# A nanobody against Sistotremastrum replication factor A protein 3

The target is replication factor A protein 3 from Sistotremastrum, or possibly one domain of it.

Target sequence: MAQIEDVRINGKMMGEYVGKIARMVGKVNRVVDRSAVFTTSDGMTISVTLLPDAKITDTIVEFVGQVVNDTTLKMLAVYNMGDDEDLLSVVDQTVELIHKPQFSNMFY

Starting nanobody sequence: EVQLQASGGGFVQPGGSLRLSCAASGASGRIIMMGWFRQAPGKEREFVSAILPVLGPGHYYADSVKGRFTISRDNSKNTVYLQMNSLRAEDTATYYCAWSFAVNPTDYETYWGQGTQVTVSS

Predicted structure:
């Protein structure tokens, strides 16, 4: 059984996490077919492959998923986080903080 | 400029409890981390606990303190607390609080308190 590693990342970090499970907070711009067009916390546009029963009710969400490549996440779960788009920059600063060398391995 | 005042340390027997407080003044910007770290003589500073308020219920603990320590905050007083129960000799250290604030869309600043001594001894 694969072990889920619950690390939060932003768009520029995706390449380092290919094949791993990550959490990403961002803005859902639209859903087309079974994919979401998603702006990451650091402003990158990626595709999220959705589960059939995905319940996306808010503009800002956190996806838990497998990083397929540096532009694609395969959803495992989604959590709705409201509609305040100003949240994204503060989330990104938090993500950057937890990945700084002096704080790495403390929050994940 | 942001200043952090840590307090509540002291001398306690094993199994005892202490509650640390860290009050911030001069704060500006959005808080992204409020944390506690500790350093024993001859050892490197280590993480104890933190709140990451932007990431949902973001309360984090080092494995060595889980179940014994509880972090909390009082937003109205700009204060973070660390309730320390079931204290052990290895918890003896200087405890430092640290707060990080967003300063612009891409940067944050981290401020450290002066520390408060916790000594656990029979």
């Amino acid at each position: 059984m694969a072990q889920i590693e619950d690390v939060r990342i932003n768009g520029k970090m995706m390449g380092e996490y290919v094949g791993k499970i990550a959490r990403m907070v961002g803005k859902v711009n639209r859903v087309v077919d079974r994919s979401a067009v998603f702006t990451t916390s650091d402003g990158m546009t990626i595709s999220v492959t959705l589960l059939p029963d995905a319940k996306i009710t808010d503009t800002i969400v956190e996806f838990v998923g497998q990083v397929v490549n540096d532009t694609t996440l395969k959803m495992l779960a989604v959590y709705n986080m409201g509609d305040d788009e100003d949240l994204l920059s503060v989330v990104d600063q938090t993500v950057e903080l937890i990945h700084k060398p002096q704080f790495s391995n403390m929050f994940y | 400029e942001v200043q952090l005042q840590a307090s509540g340390g002291g001398f306690v027997q094993p199994g005892g409890s202490l509650r640390l407080s860290c009050a911030a003044s001069g704060a500006s910007g959005r808080i992204i981390m409020m944390g506690w770290f500790r350093q024993a003589p001859g050892k490197e500073r280590e993480f104890v606990s933190a709140i990451l308020p932007v990431l949902g219920p973001g309360h984090y603990y080092a494995d060595s303190v889980k179940g014994r320590f509880t972090i909390s905050r009082d937003n109205s007083k700009n204060t973070v607390y660390l309730q320390m129960n079931s204290l052990r000799a290895e918890d003896t250290a200087t405890y430092y609080c640290a707060w990080s604030f967003a300063v612009n869309p891409t940067d944050y600043e981290t401020y450290w308190g002066q520390g408060t001594q916790v000594t656990v001894s029979s």

Numbering is sequential along each chain and follows no antibody scheme. All structures and binding effects here are computed predictions, and none has been measured.

The site centers on a target helix bearing Val90, Val91, Gln93, Thr94 and Leu97. It extends to Arg8 near the N terminus and to Lys100, Phe103, Met106 and Phe107 near the C terminus. The nanobody's three CDR loops meet the helix, while its framework reaches Arg8 and the C-terminal patch. Each variant is built on the current lead, the best design so far, and compared with it.

## I32Y

The binder's Ile32, in CDR1, rests against target Gln93 and Leu97. On this prediction, swapping it for tyrosine would make binding far weaker. The variant yields no reliable pose, so its contacts cannot be read. The large ring may not fit against the helix, and the starting design remains the lead.

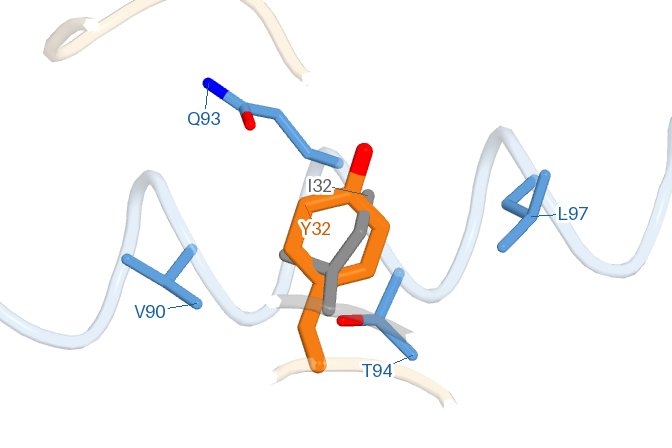
I32Y near target Val90, Gln93, Thr94 and Leu97, with the old side chain gray, the new one orange and the target's residues blue. Dashes in these pictures mark polar contacts in a single prediction; some don't hold up in repeat predictions, and the text doesn't count them.

## I32E and L55Y

This variant changes Ile32 again, together with the binder's Leu55, a CDR2 residue lying against target Arg8 and Thr94. What the pair does to predicted binding is reduce it sharply. Again no dependable pose emerges. A charge beside target Leu97 or a bulky ring at position 55 could be responsible, but the effects cannot be separated. Neither swap is kept.

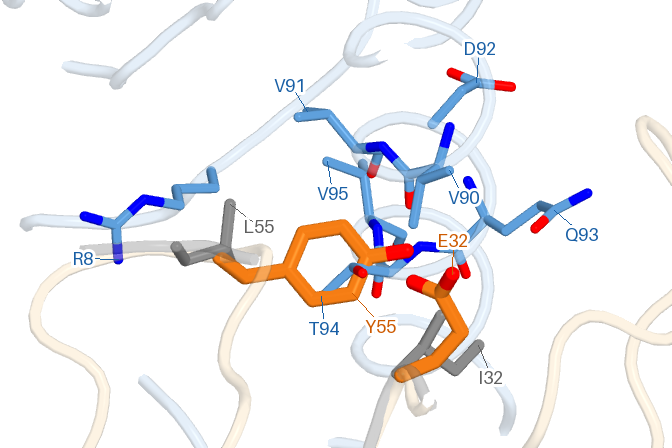
I32E and L55Y laid onto the earlier design's pose, near target Arg8 and Val90 through Val95.

## Y108F

The binder's Tyr108, in CDR3, contacts target Leu97 and Lys100. Here is the call for phenylalanine: predicted binding is up. The ring keeps those partners and adds target Glu96, while the binder's Leu55 picks up target Val91. An aromatic ring plausibly suits the leucine and the hydrocarbon stretch of the lysine with no need for a hydroxyl, though the gain could reflect small adjustments elsewhere. Y108F enters the lead.

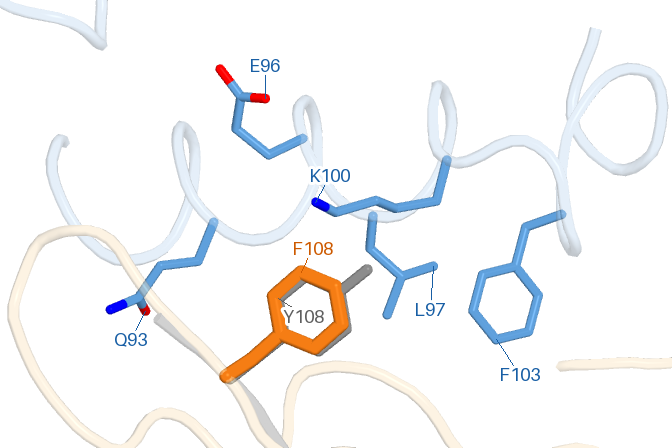
Y108F near target Gln93, Glu96, Leu97, Lys100 and Phe103.

## R30K

The binder's Arg30, in CDR1, leans on target Val90. Relative to the current lead, the lysine variant is expected to bind about the same. Lysine also meets Val90, which suggests that the contact needs only side-chain carbons and not arginine's charged tip. Arg30 stays.

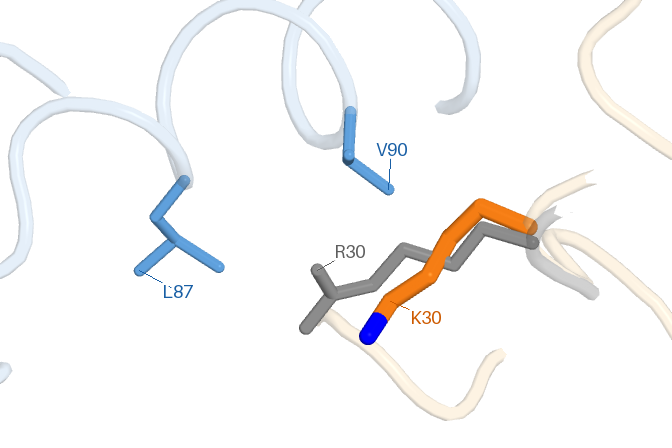
R30K beside target Leu87 and Val90.

## G56E

The binder's Gly56, in CDR2, has no steady contact with the target. With glutamate there, the modelled complex forms far more readily than the current lead's. Glu56 hydrogen-bonds to target Arg8 through the backbone. Around it, the binder's Leu52 gains target Ile98, Val54 gains Thr94 and Pro57 gains Ile4, although framework Phe47 loses Phe107.

Replacing a flexible glycine may settle the whole loop against the target. A negative charge near Arg8 could also help, but no salt bridge is seen. G56E is carried forward.

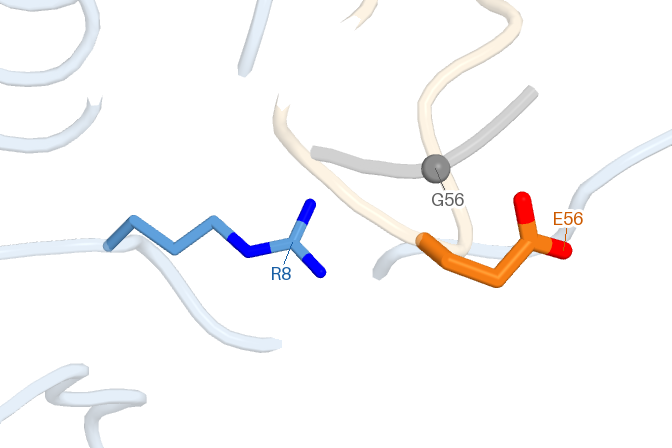
G56E beside target Arg8.

## T110K

The binder's Thr110, in CDR3, only grazes target Phe103. With lysine introduced, the predicted affinity falls steeply. Lys110 finds no steady partner and the pose shifts, separating the binder's Ile32 from target Leu97 and its Pro57 from target Ile4. A long, charged side chain probably sits poorly beside the hydrophobic C-terminal patch. The swap is dropped.

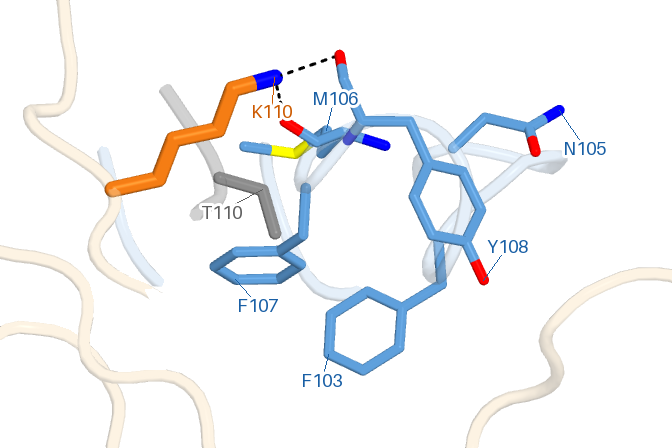
T110K near the target's Phe103, Asn105, Met106, Phe107 and Tyr108.

## I32L and P105D

The binder's Ile32 lies against target Gln93 and Leu97, while its Pro105, in CDR3, brushes target Ser89 and Gln93. On this prediction, leucine and aspartate together would make binding stronger. Leu32 keeps isoleucine's partners, and Asp105 only skims Gln93. Leucine offers the same hydrophobic bulk with different branching, which might fit the helix better, but the contacts do not explain the gain or assign it to either swap. Both join the lead.

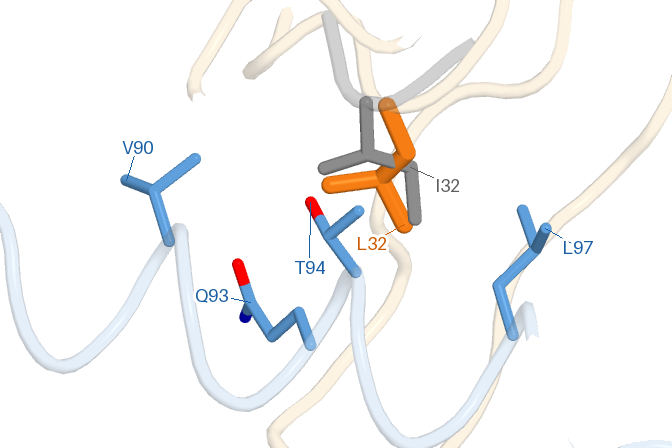
I32L near target Val90, Gln93, Thr94 and Leu97.

## L55Q

The binder's Leu55 now sits against target Arg8, Val91 and Thr94. The effect of glutamine on computed binding is a large reduction. Gln55 retains only Arg8, and its neighbors loosen too: Val54 leaves target Leu87 and Pro57 leaves target Ile4. A polar amide likely cannot replace leucine's hydrophobic contact with the helix, which appears to steady the loop. Leu55 stays.

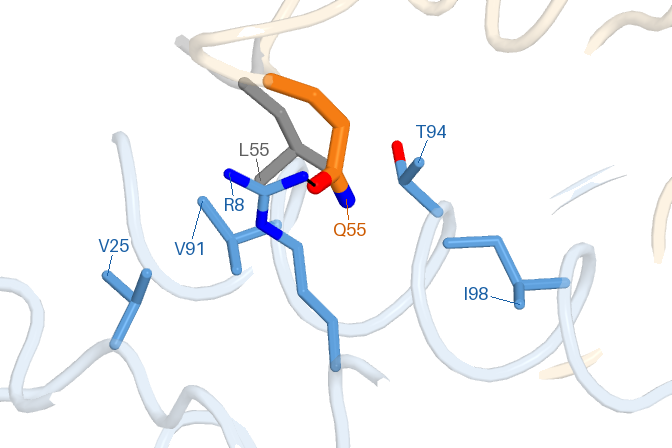
L55Q near target Arg8, Val25, Val91, Thr94 and Ile98.

## V54Y

The binder's Val54, in CDR2, nestles among target Leu87, Val90, Val91 and Thr94. The call for tyrosine is that predicted binding is flat. Tyr54 meets only Leu87 and Val90, while the binder's Asp105 gains a backbone hydrogen bond to target Gln93. The ring's broad face may make up for the partners it loses. The lead keeps valine.

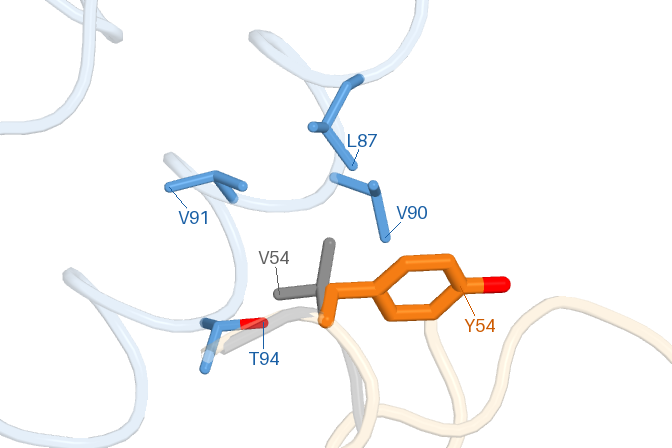
V54Y near target Leu87, Val90, Val91 and Thr94.

## G58D

The binder's Gly58, in CDR2, makes only glancing contact with target Ile4. Relative to the current lead, the aspartate variant is predicted to bind far worse. Asp58 holds no steady contact. The binder's Phe37, Phe47 and Ser100 gain target Phe103, Phe107 and Leu97 respectively, but its Leu32 loses Leu97, Leu52 loses Ile98 and Val54 loses Leu87.

The loop may need glycine's backbone freedom here, or the charge may be unwelcome beside Ile4. Gly58 is retained.

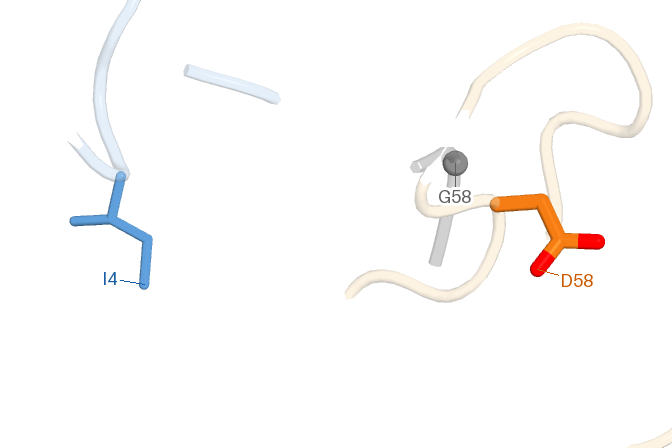
G58D beside target Ile4.

## L32N and D105Y

The binder's Leu32 contacts target Gln93 and Leu97, and its Asp105 lightly touches Gln93. With asparagine and tyrosine in these places, the modelled complex forms less readily than the current lead's.

Asn32 hydrogen-bonds to target Thr94, and Tyr105 to target Asp92. CDR3 also rearranges its contacts: Ala102 and Phe108 reach target Gln93, and Thr106 gains a backbone hydrogen bond to target Lys100. However, Asn104 loses its backbone bond to Gln93, and Phe108 loses a contact it has in the lead, with target Phe103. The new bonds apparently do not repay these losses and the missing leucine, though neither swap is isolated. The lead is unchanged.

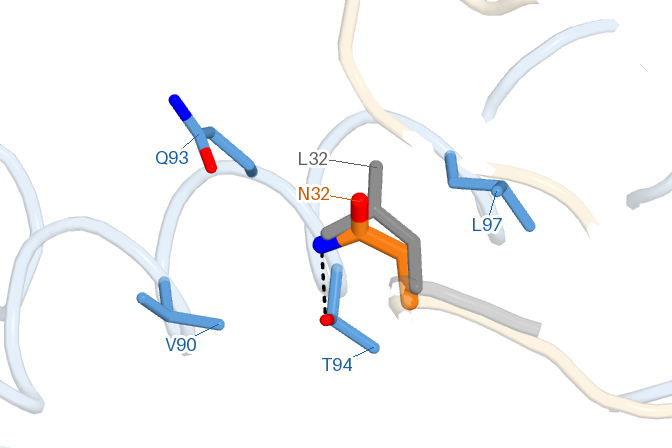
L32N near target Val90, Gln93, Thr94 and Leu97.

## R30P and D105P

The binder's Arg30 rests on target Val90, and its Asp105 sits at the margin of target Gln93. With proline introduced at both, the predicted affinity holds steady. Pro30 still meets Val90, Pro105 still grazes Gln93, and the binder's Met33 gains target Phe107.

Neither charge seems essential. Restoring Pro105 at no apparent cost also hints that Leu32 drove the earlier paired gain, but the accompanying R30P leaves that unproven. Neither proline is adopted.

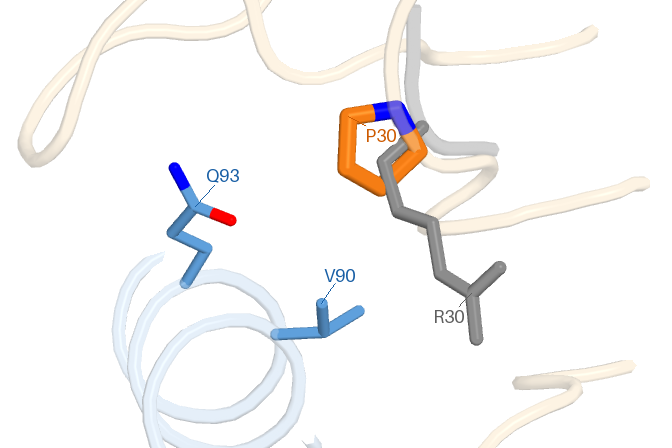
R30P near target Val90 and Gln93.

## L55N

This swap puts asparagine in place of the binder's Leu55, which touches target Arg8, Val91 and Thr94. On this prediction, it would make binding much weaker. Asn55 has no lasting target contact. The binder's Glu56 loses its backbone bond to Arg8, Val54 loses Leu87 and Pro57 loses Ile4, and a new backbone bond between Asp105 and target Gln93 does not compensate. As with glutamine, a polar amide seems unable to anchor CDR2, so leucine remains.

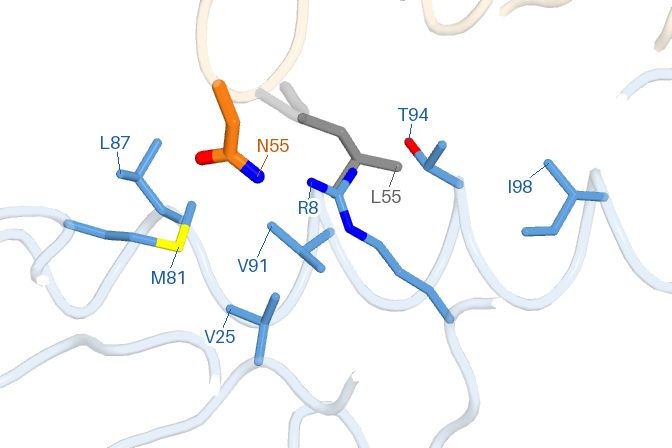
L55N near target Arg8, Val25, Met81, Leu87, Val91, Thr94 and Ile98.

## D105K

The binder's Asp105, in slight contact with target Gln93, becomes lysine. What this does to predicted binding is essentially nothing. Lys105 only brushes target Gln93 and Glu96. Tolerance of a full charge reversal suggests that this side chain faces mostly solvent. Asp105 stays.

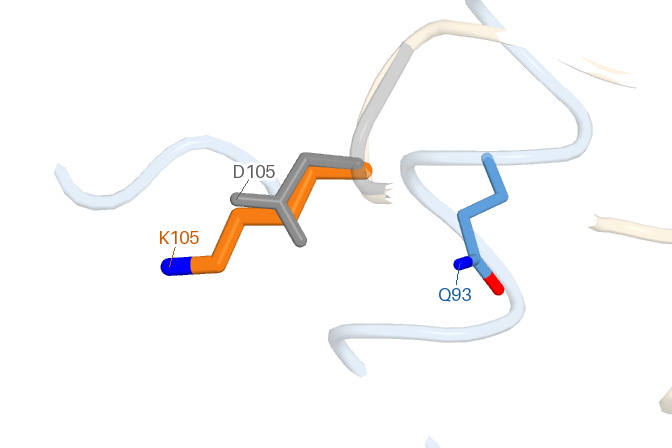
D105K beside target Gln93.

## L32K

Lysine replaces the binder's Leu32, which lies against target Gln93 and Leu97. Here the call is that predicted binding is sharply down, with no trustworthy pose to inspect. Holding a charge against this partly hydrophobic face of the helix is probably costly, in keeping with the earlier variant containing Glu32. Leucine is kept.

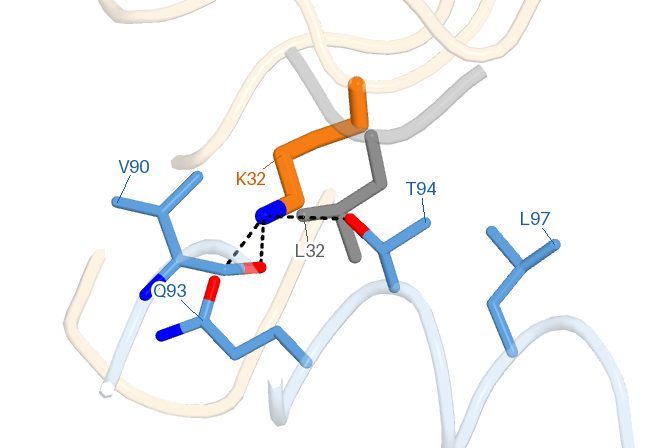
L32K near target Val90, Gln93, Thr94 and Leu97.

## F108Y

The binder's Phe108 contacts target Leu97, Lys100 and Phe103, and this swap restores the original tyrosine. Relative to the current lead, the variant is expected to bind about the same. Tyr108 keeps only Leu97, while the binder's Leu32 loses that residue and its Val54 and Leu55 lose target Thr94. The contacts do not explain why these losses cost so little. Phenylalanine stays, but its earlier advantage may depend on the rest of the sequence.

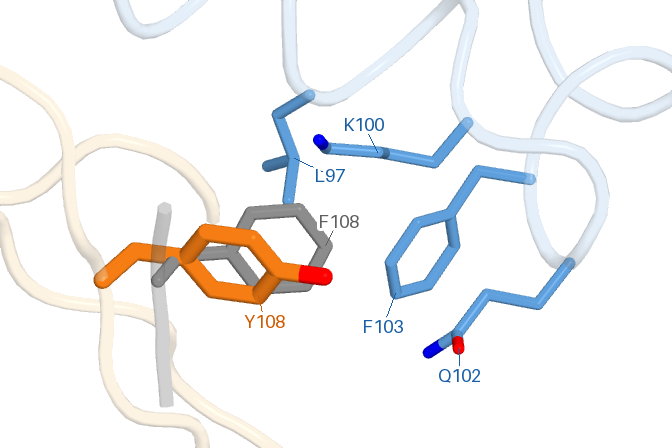
F108Y near target Leu97, Lys100, Gln102 and Phe103.

## The final design

The best design carries I32L, G56E, P105D and Y108F. It is predicted to bind far better than the starting nanobody, and its interface is modelled with confidence.

Final sequence: EVQLQASGGGFVQPGGSLRLSCAASGASGRILMMGWFRQAPGKEREFVSAILPVLEPGHYYADSVKGRFTISRDNSKNTVYLQMNSLRAEDTATYYCAWSFAVNDTDFETYWGQGTQVTVSS

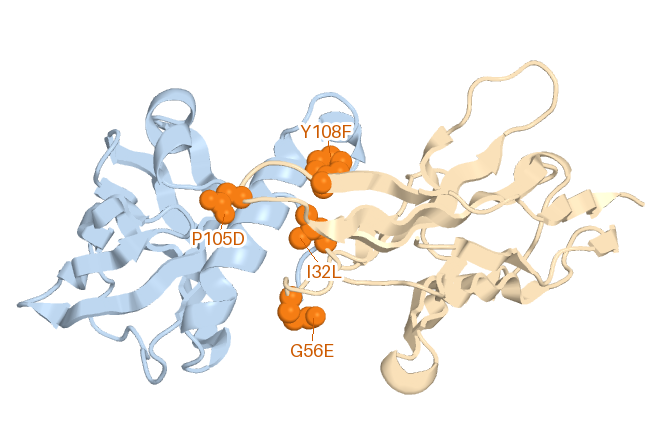
The final complex, with the target pale blue, the binder pale orange and the side chains that differ from the start as orange spheres.

## What this target wants from a binder

The predictions favor hydrophobic side chains along the target helix, especially at binder positions 32 and 55. Position 32 suits leucine or isoleucine against target Gln93 and Leu97, and every variant with an aromatic, polar or charged residue there fares worse. Position 55 favors leucine against target Arg8, Val91 and Thr94, and polar amides should be avoided. Valine or tyrosine serves at 54. Position 108 works with an aromatic ring against target Leu97, with a context-dependent edge for phenylalanine.

The predictions also favor Glu56, the one swap that brings a large gain, probably by seating CDR2 beside target Arg8. Gly58 and Thr110 are best kept despite their faint contacts, since aspartate at 58 and lysine at 110 are each predicted to weaken binding greatly. Positions 30 and 105 look the most tolerant.

Other binder contacts are present but untested. Met33, Phe37, Phe47, Ala50 and Leu52 cover the hydrophobic surface formed by target Leu97, Ile98, Phe103, Met106 and Phe107. Pro57 and Tyr60 hydrogen-bond to target Arg8, and Asn104 makes a backbone bond to target Gln93. Overall, the predictions favor preserving the close fit of CDR1 and CDR2 on the helix over adding polar contacts at its expense.